Student: The target is an acyltransferase from Hymenobacteraceae.

Target sequence: MKIIEPATTEQFEQYYRLRYQALREPWGQPEGSERLDDDASAIHAMLMNDAGEAVGVCRLHLNTLQEGQLRLMGIRKDQQGKQLGNKLIRYLEERARALGAERMTLEARDYAVNFYRRNGYEVVEKTYLLFGSIQHYRMAKQL

Starting binder: GLVRDIMERAFDDGERKGDKRLLRAIIATLVKLLDDPKFVSKISEEDYKALIAIYVKSKKLAAQ

The predicted pose of the binder on its target:
């Protein structure tokens, strides 16, 4: 498996399709809801299997010159439970370090808190309910 | 705002010409401006985010 940053139309199509399928479709959200206005200024990472299929996605953006944020981590359903998100986290943490960031933050769904904790993140606050039911937590890590 | 407009034009020129010296000057300028609380307090949040984006794009192109 390898990580790429999408660059071609076809690569972005795979990237956004997986983002939609993992993070929007299960909650009944419309097509297009997977795209964010600030995606153009973010760094996008896509985990590819040996067959050239996207199996994981995540993005990084800077909140300040010192703080990066991971968002929209999605693993293809048939690939979950295989620790593949760790690879995306490590890749984007190194990209954040190269940009000069000193810390990383993210907002995790309640069921993902232990996954991020195993990657060195700690809960710093309880934040919001997505779609009225999904509790989120802000988590942070020093880089 | 004026600073954002200047930096956007400089970035567009540096990107188009592949001018790594200009891109590095943009990076250095943005670090100074965005680390200065007096400057940051005087610009809109929209302009702040735009300048961060120019910083990221400039770092990416300068590293190629």
């Amino acid at each position: 498996m390898k990580i790429i940053e999408p660059a071609t139309t076809e690569q972005f199509e795979q990237y956004y399709r997986l983002r939609y399928q993992a993070l929007r479709e299960p909650w009944g959200q419309p097509e297009g809801s997977e795209r964010l206005d600030d995606d153009a200024s973010a760094i996008h990472a896509m985990l590819m299997n040996d067959a050239g299929e996207a199996v994981g996605v995540c993005r990084l953006h800077l909140n300040t010159l010192q703080e990066g944020q991971l968002r929209l981590m999605g693993i293809r359903k048939d690939q979950q439970g295989k620790q593949l998100g760790n690879k995306l986290i490590r890749y984007l943490e190194e990209r954040a370090r190269a940009l000069g960031a000193e810390r990383m933050t993210l907002e995790a769904r309640d069921y993902a808190v232990n996954f991020y904790r195993r990657n060195g993140y700690e809960v710093v606050e309880k934040t919001y309910l997505l779609f009225g039911s999904i509790q989120h937590y802000r988590m942070a890590k020093q880089l | 705002g004026l600073v954002r407009d200047i930096m956007e034009r400089a970035f567009d020129d540096g990107e188009r010409k592949g001018d790594k010296r200009l891109l590095r000057a943009i990076i250095a300028t943005l670090v100074k401006l965005l680390d200065d609380p007096k400057f940051v307090s005087k610009i809109s949040e929209e302009d702040y985010k735009a300048l961060i984006a120019i910083y990221v794009k400039s770092k990416k192109l300068a590293a190629q």

Tutor: The structures and binding changes discussed here are a computational model's predictions, not experimental observations.

Student: Is the binder's L34R mutant predicted to bind more strongly than the starting design?

Tutor: No, it is predicted to be weaker. L34, in the binder's second helix, rests against target L65, a hydrophobic loop residue. The arginine mutant cannot be placed reliably, so its contacts are unknown, but a charged side chain is plausibly a poor partner for that leucine. The starting design remains the parent, meaning the best design so far, from which each mutant is made.

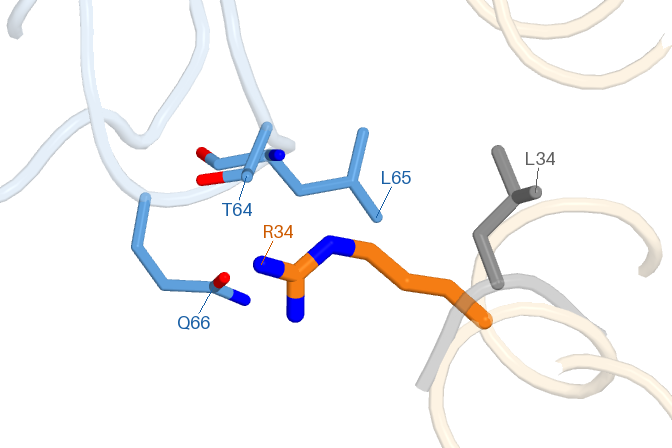
L34R overlaid on the parent's pose near target T64, L65 and Q66, with the old side chain in gray, the new one in orange and target residues in blue. The close-ups each come from a single predicted structure, whose polar contacts are dashed; some don't hold up in repeat predictions, and the text doesn't count them.

Student: Can I order Y55R without expecting to lose binding?

Tutor: No, binding is predicted to drop. Y55, in the binder's fourth helix, lies against target L62 and L65 and hydrogen bonds to the backbone of target L99. No dependable bound structure emerges with arginine. It can donate hydrogen bonds, but probably cannot replace an aromatic ring against the leucines.

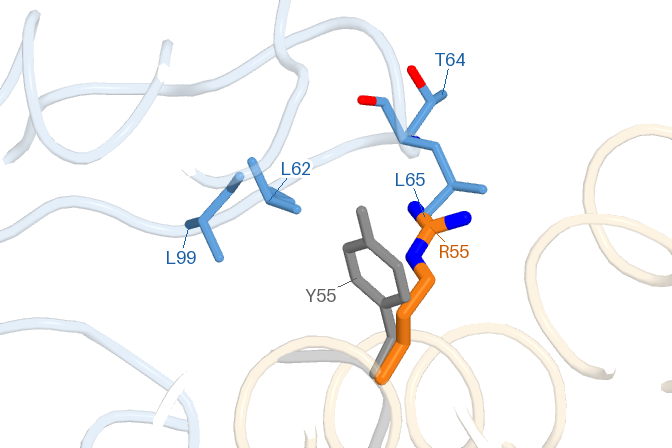
Y55R overlaid on the parent's pose, with target L62, T64, L65 and L99.

Student: So if I introduce L34E, does predicted binding go down?

Tutor: Yes, it drops in the model, and the mutant's placement is uncertain. Both a positive and a negative residue do worse than leucine here, which suggests that the trouble is losing a hydrophobic partner for target L65, whatever the sign of the charge.

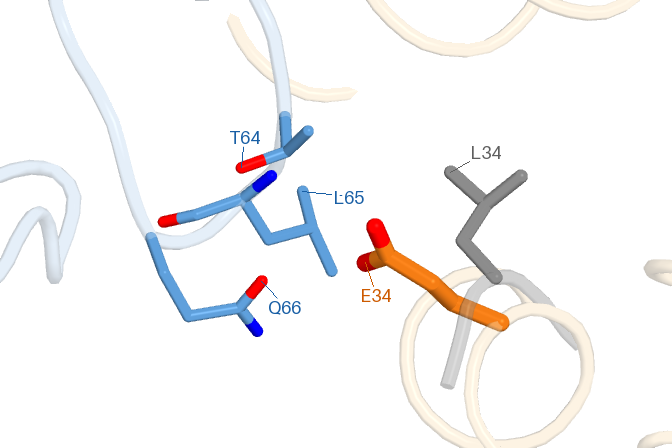
L34E overlaid on the parent's pose, with target T64, L65 and Q66.

Student: Is modelled binding lower or higher after Y48S and V56F together?

Tutor: Lower, by the prediction. In the parent, Y48 only grazes target N63 and T64, while V56 nestles against target I43, L62 and L99. The mutant has no trustworthy pose. Phenylalanine may crowd the valine's site, and serine removes most of the side chain at 48, but the two effects cannot be separated.

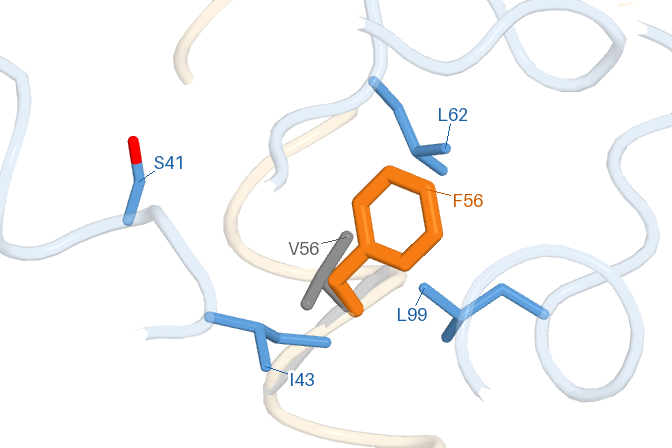
V56F from the double mutant, overlaid on the parent's pose, with target S41, I43, L62 and L99.

Student: Does L34V with Y55L make a stronger predicted binder than the parent?

Tutor: No, a weaker one is predicted, with no clear bound arrangement. Both new residues are hydrophobic, but valine has less reach toward target L65, and leucine lacks the tyrosine's ring and a hydroxyl to offer the backbone of target L99. Either could be responsible, and hydrophobicity alone seems insufficient.

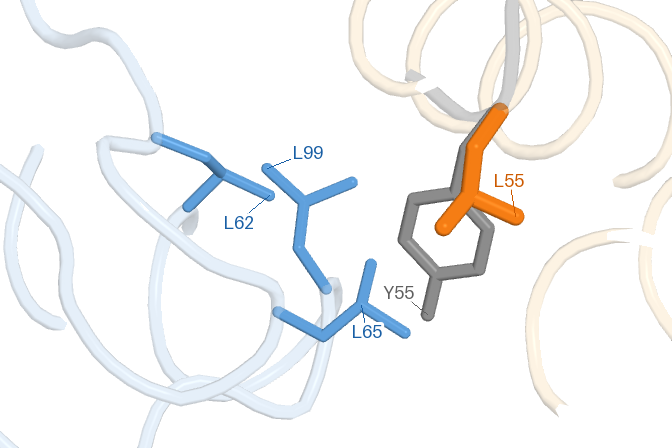
Y55L from the double mutant, overlaid on the parent's pose, with target L62, L65 and L99.

Student: Could I order Y55H and expect to keep binding?

Tutor: No, expect it to fall. The model cannot settle on a pose for this mutant. Histidine keeps a ring and can hydrogen bond, but it is shorter and more polar than tyrosine, so it may fail to cover target L62 and L65 while also reaching the target backbone.

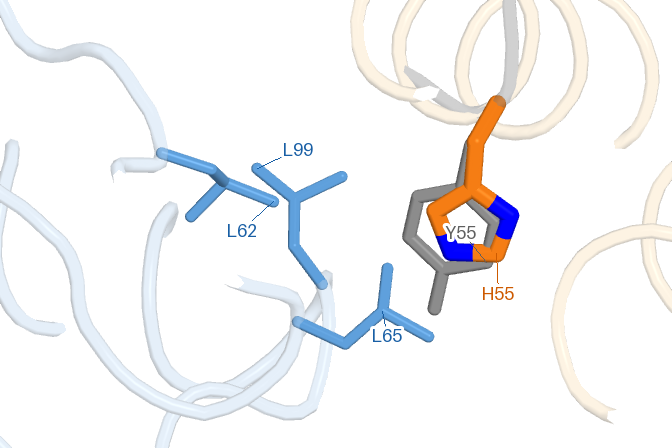
Y55H overlaid on the parent's pose, with target L62, L65 and L99.

Student: If I introduce I52W, does computed binding go down?

Tutor: Yes, it is computed to drop. Binder I52 fits against target L62, T64 and L65, where a strand runs into a loop. Tryptophan's contacts cannot be read with confidence, but its broad, rigid ring is probably the wrong shape for the space that isoleucine fills.

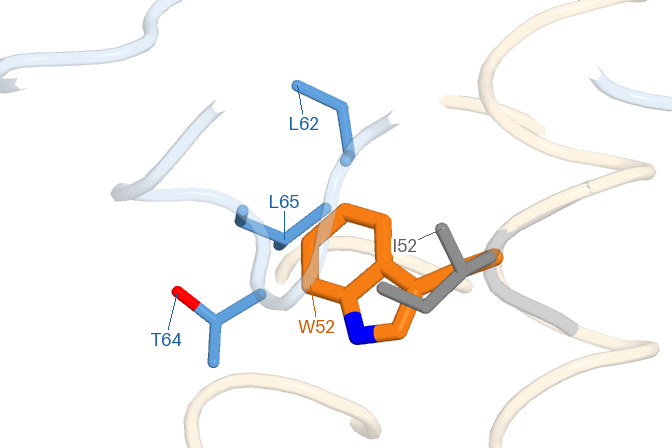
I52W overlaid on the parent's pose, with target L62, T64 and L65.

Student: Is predicted binding lower or higher after Y48I?

Tutor: Lower, in the model. Binder Y48 only brushes target N63 and T64, and the mutant has no reliable placement, so the contacts do not explain the loss. It does caution against blaming the Y48S and V56F result entirely on phenylalanine.

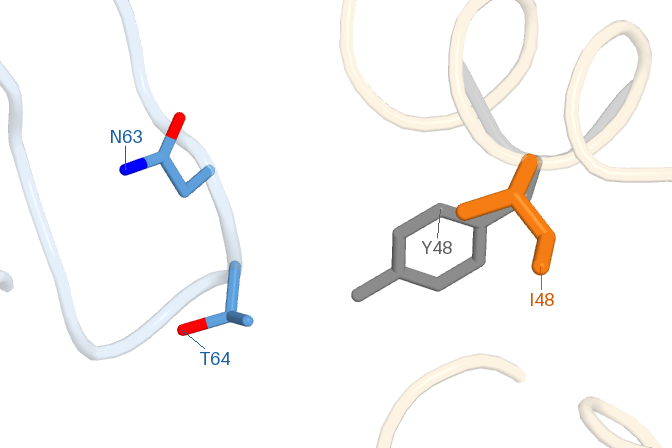
Y48I, with target N63 and T64.

Student: Is V31K expected to be a stronger binder than the parent?

Tutor: Yes, it is predicted to be stronger. V31, in the binder's second helix, hardly reaches target L65, whereas lysine lies against it. Lysine has a long hydrocarbon stem beneath its charge, which may supply the reach that valine lacks. Elsewhere, binder K59 gains a hydrogen bond to the backbone of target A98, which may also contribute. This mutant becomes the parent.

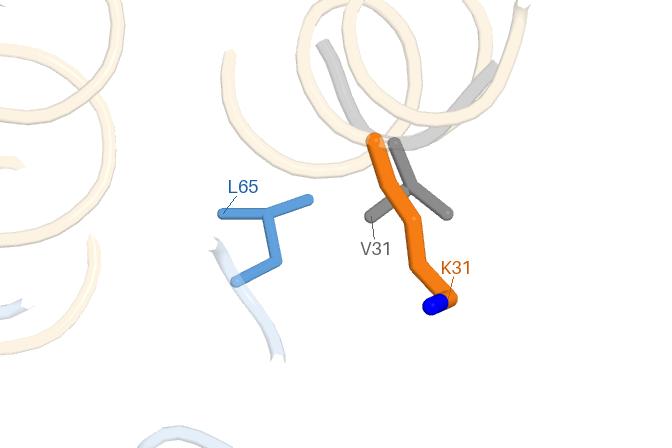
V31K, with target L65.

Student: Can I order Y55Q on this parent without a predicted loss?

Tutor: No, predicted binding drops sharply, and no convincing pose remains. Glutamine offers hydrogen bonding but no ring to lay against target L62 and L65. Taken with the other replacements, this suggests that the site favors tyrosine's combination of length, aromatic surface and polar tip.

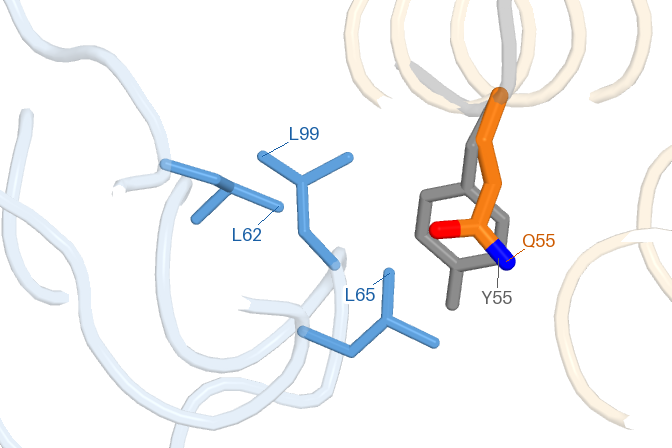
Y55Q overlaid on the parent's pose, with target L62, L65 and L99.

Student: So if I introduce V56A, does modelled binding go down?

Tutor: Yes, the predicted drop is large. The mutant's position on the target is unresolved, but alanine's lone methyl group would probably leave a gap where valine meets the hydrophobic patch of target I43, L62 and L99.

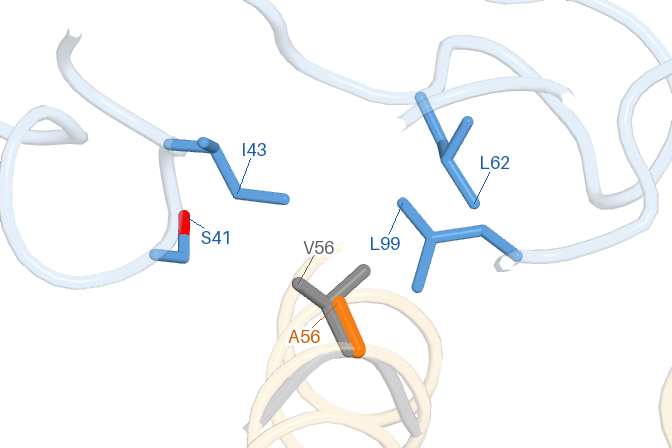
V56A overlaid on the parent's pose, with target S41, I43, L62 and L99.

Student: Is binding predicted to be lower or higher after D35N?

Tutor: Much higher, according to the model. Aspartate and asparagine at binder position 35 both hydrogen bond to target Q66, and binder K31 actually loses its packing against target L65, so the contacts alone do not explain the gain. One possibility is that a neutral amide pairs with glutamine at a lower cost in shedding water than a charged carboxylate does. The parent now carries V31K and D35N.

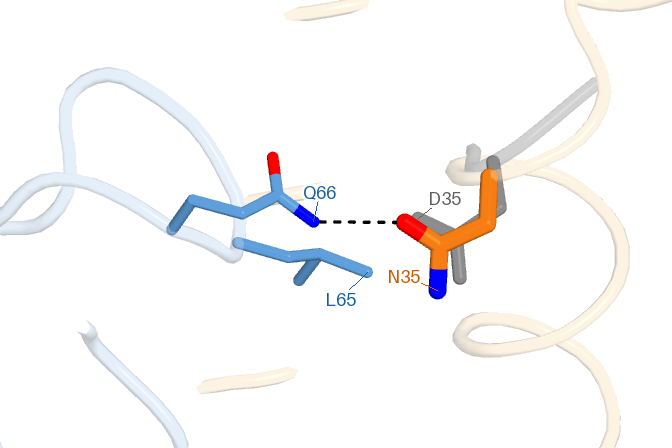
D35N, with target L65 and Q66.

Student: Is the I52V mutant a stronger predicted binder than that parent?

Tutor: No, it is predicted to be far weaker. Valine keeps the contact with target L62 but loses target T64 and L65. Binder K57 gains a contact with target S41, evidently without making up the difference. Since both the smaller valine and the larger tryptophan do worse, position 52 appears to need a close fit.

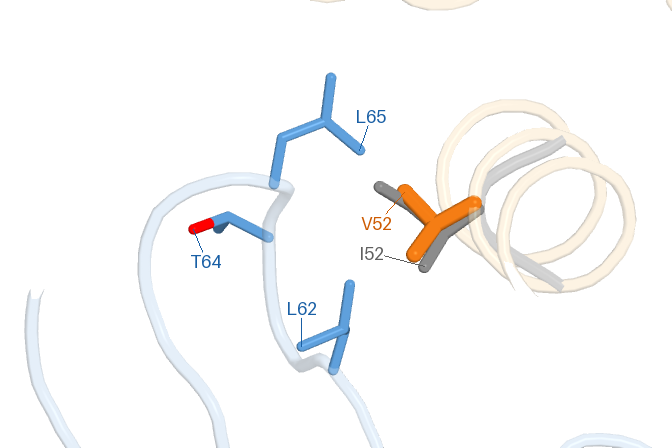
I52V, with target L62, T64 and L65.

Student: Can I order N35F and expect binding to hold?

Tutor: No, a steep loss is predicted, and the mutant cannot be positioned with confidence. Phenylalanine's side chain cannot make asparagine's hydrogen bond to target Q66, and it is much bulkier. Being uncharged is apparently not enough at this position.

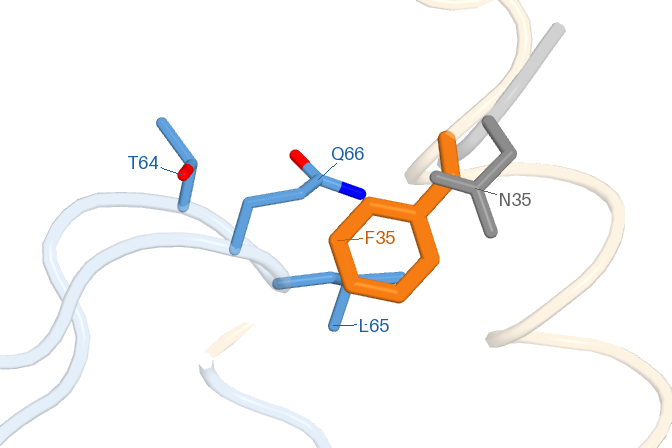
N35F overlaid on the parent's pose, with target T64, L65 and Q66.

Student: If I introduce A53G and K59H together, does predicted binding go down?

Tutor: No, it goes up in the model. Binder residue 53 only skims target S41, as either alanine or glycine. Histidine at 59 keeps lysine's packing against target L99 but gives up the hydrogen bond to the backbone of target A98. Meanwhile, binder K60 gains a hydrogen bond to the backbone of target A42 and packing against target I43. The helix may sit a little differently, though neither substitution can be credited alone. Both are carried into the parent.

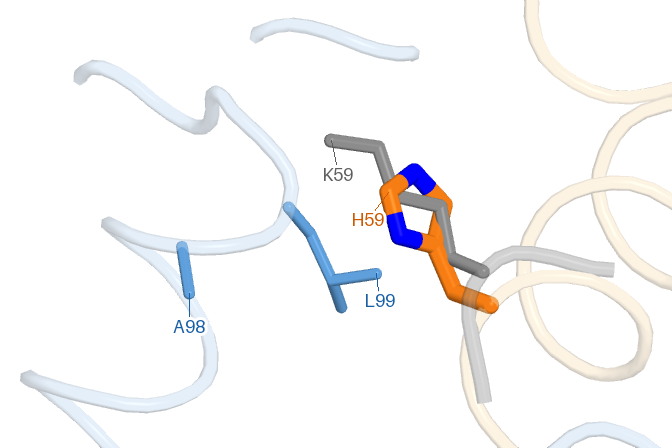
K59H from the double mutant, with target A98 and L99.

Student: Is computed binding lower or higher after G53N?

Tutor: It is computed to be lower. Asparagine makes fuller contact with target S41 than glycine does, but binder K60 loses its contacts with target A42 and I43. A larger residue at 53 may prop the helix away from that stretch, so a local contact can come at a cost elsewhere.

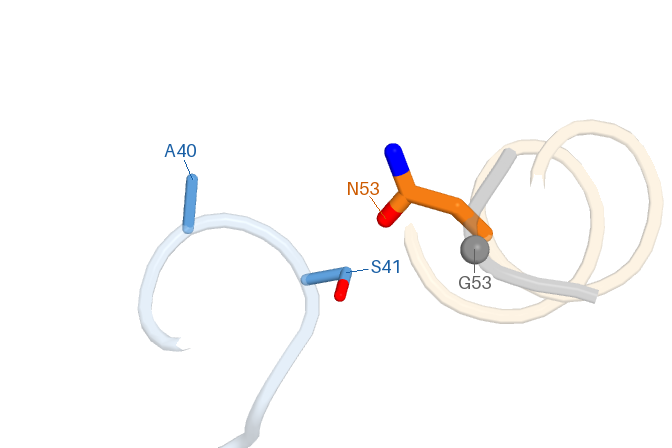
G53N, with target A40 and S41.

Student: Is V56S predicted to bind more strongly than the parent?

Tutor: No, the prediction is far weaker binding. In this parent V56 presses against target I43 and L62, while serine makes only glancing contact with target L62 and L99. Binder K60 also trades target A42 and I43 for a salt bridge with target E5. As with alanine, the likely problem is too little hydrophobic bulk at 56.

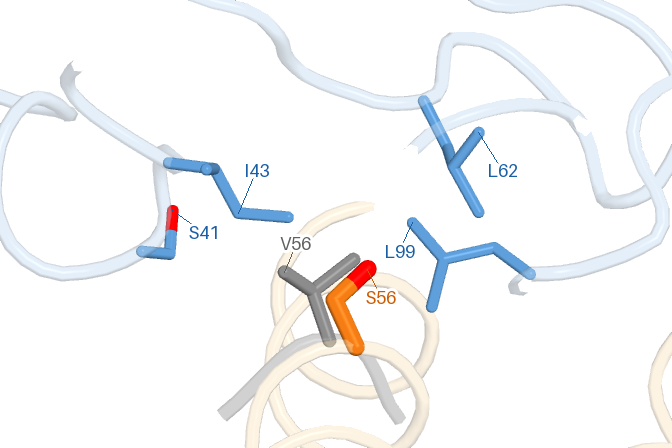
V56S, with target S41, I43, L62 and L99.

Student: Can I order K60V without expecting weaker binding?

Tutor: Yes, predicted binding holds about steady. Valine keeps the packing against target I43 and loses the hydrogen bond to the backbone of target A42. That suggests that lysine's charge and hydrogen bond are dispensable when a hydrophobic contact remains. With no clear gain, the parent keeps K60.

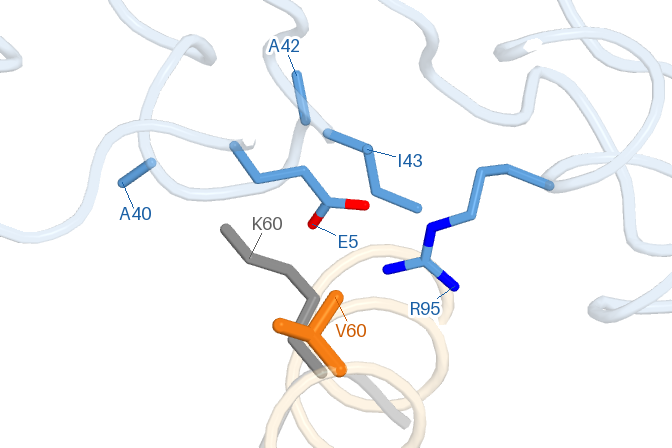
K60V, with target E5, A40, A42, I43 and R95.

Student: Which design comes out best overall?

Tutor: The one carrying V31K, D35N, A53G and K59H. It is predicted to bind far better than the starting design, and its interface is modelled with confidence.

Its sequence is: GLVRDIMERAFDDGERKGDKRLLRAIIATLKKLLNDPKFVSKISEEDYKALIGIYVKSHKLAAQ

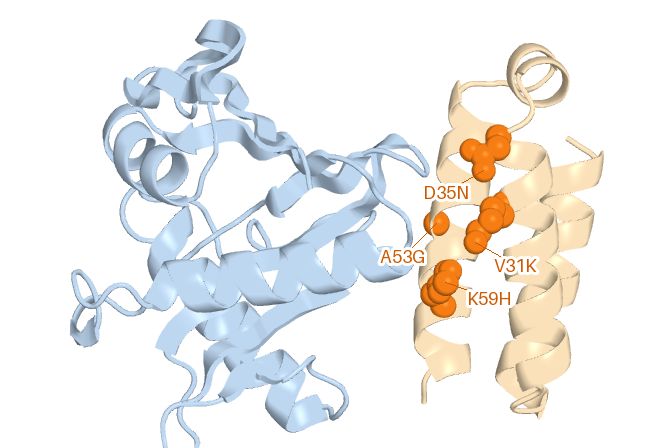
The whole final complex, with the target in pale blue, the binder in pale orange and side chains that differ from the start as orange spheres.

Student: What does this target want from a binder?

Tutor: The predictions favor closely fitted hydrophobic contact with target I43, L62, L65 and L99, supplied mostly by the binder's fourth helix. That means isoleucine at 52 to span target L62, T64 and L65, tyrosine at 55 to cover the leucines and bond to the backbone of target L99, and valine at 56 against target I43 and L62. From the second helix, they favor leucine at 34 against target L65 and a neutral asparagine at 35 to pair with target Q66.

Around that core, they favor tyrosine at binder position 48, which meets target T64 in the final design, and lysine at 31, although its contact does not persist. Glycine at 53 and histidine at 59 are supported as a pair. Binder K57 lies against target A40 and S41 but is never varied, and position 60 can meet target I43 with either lysine or valine.

The predictions argue against charge at binder position 34, aspartate or phenylalanine at 35, a change of size at 52, asparagine at 53, replacing the tyrosine at 48 or 55, and shrinking the valine at 56.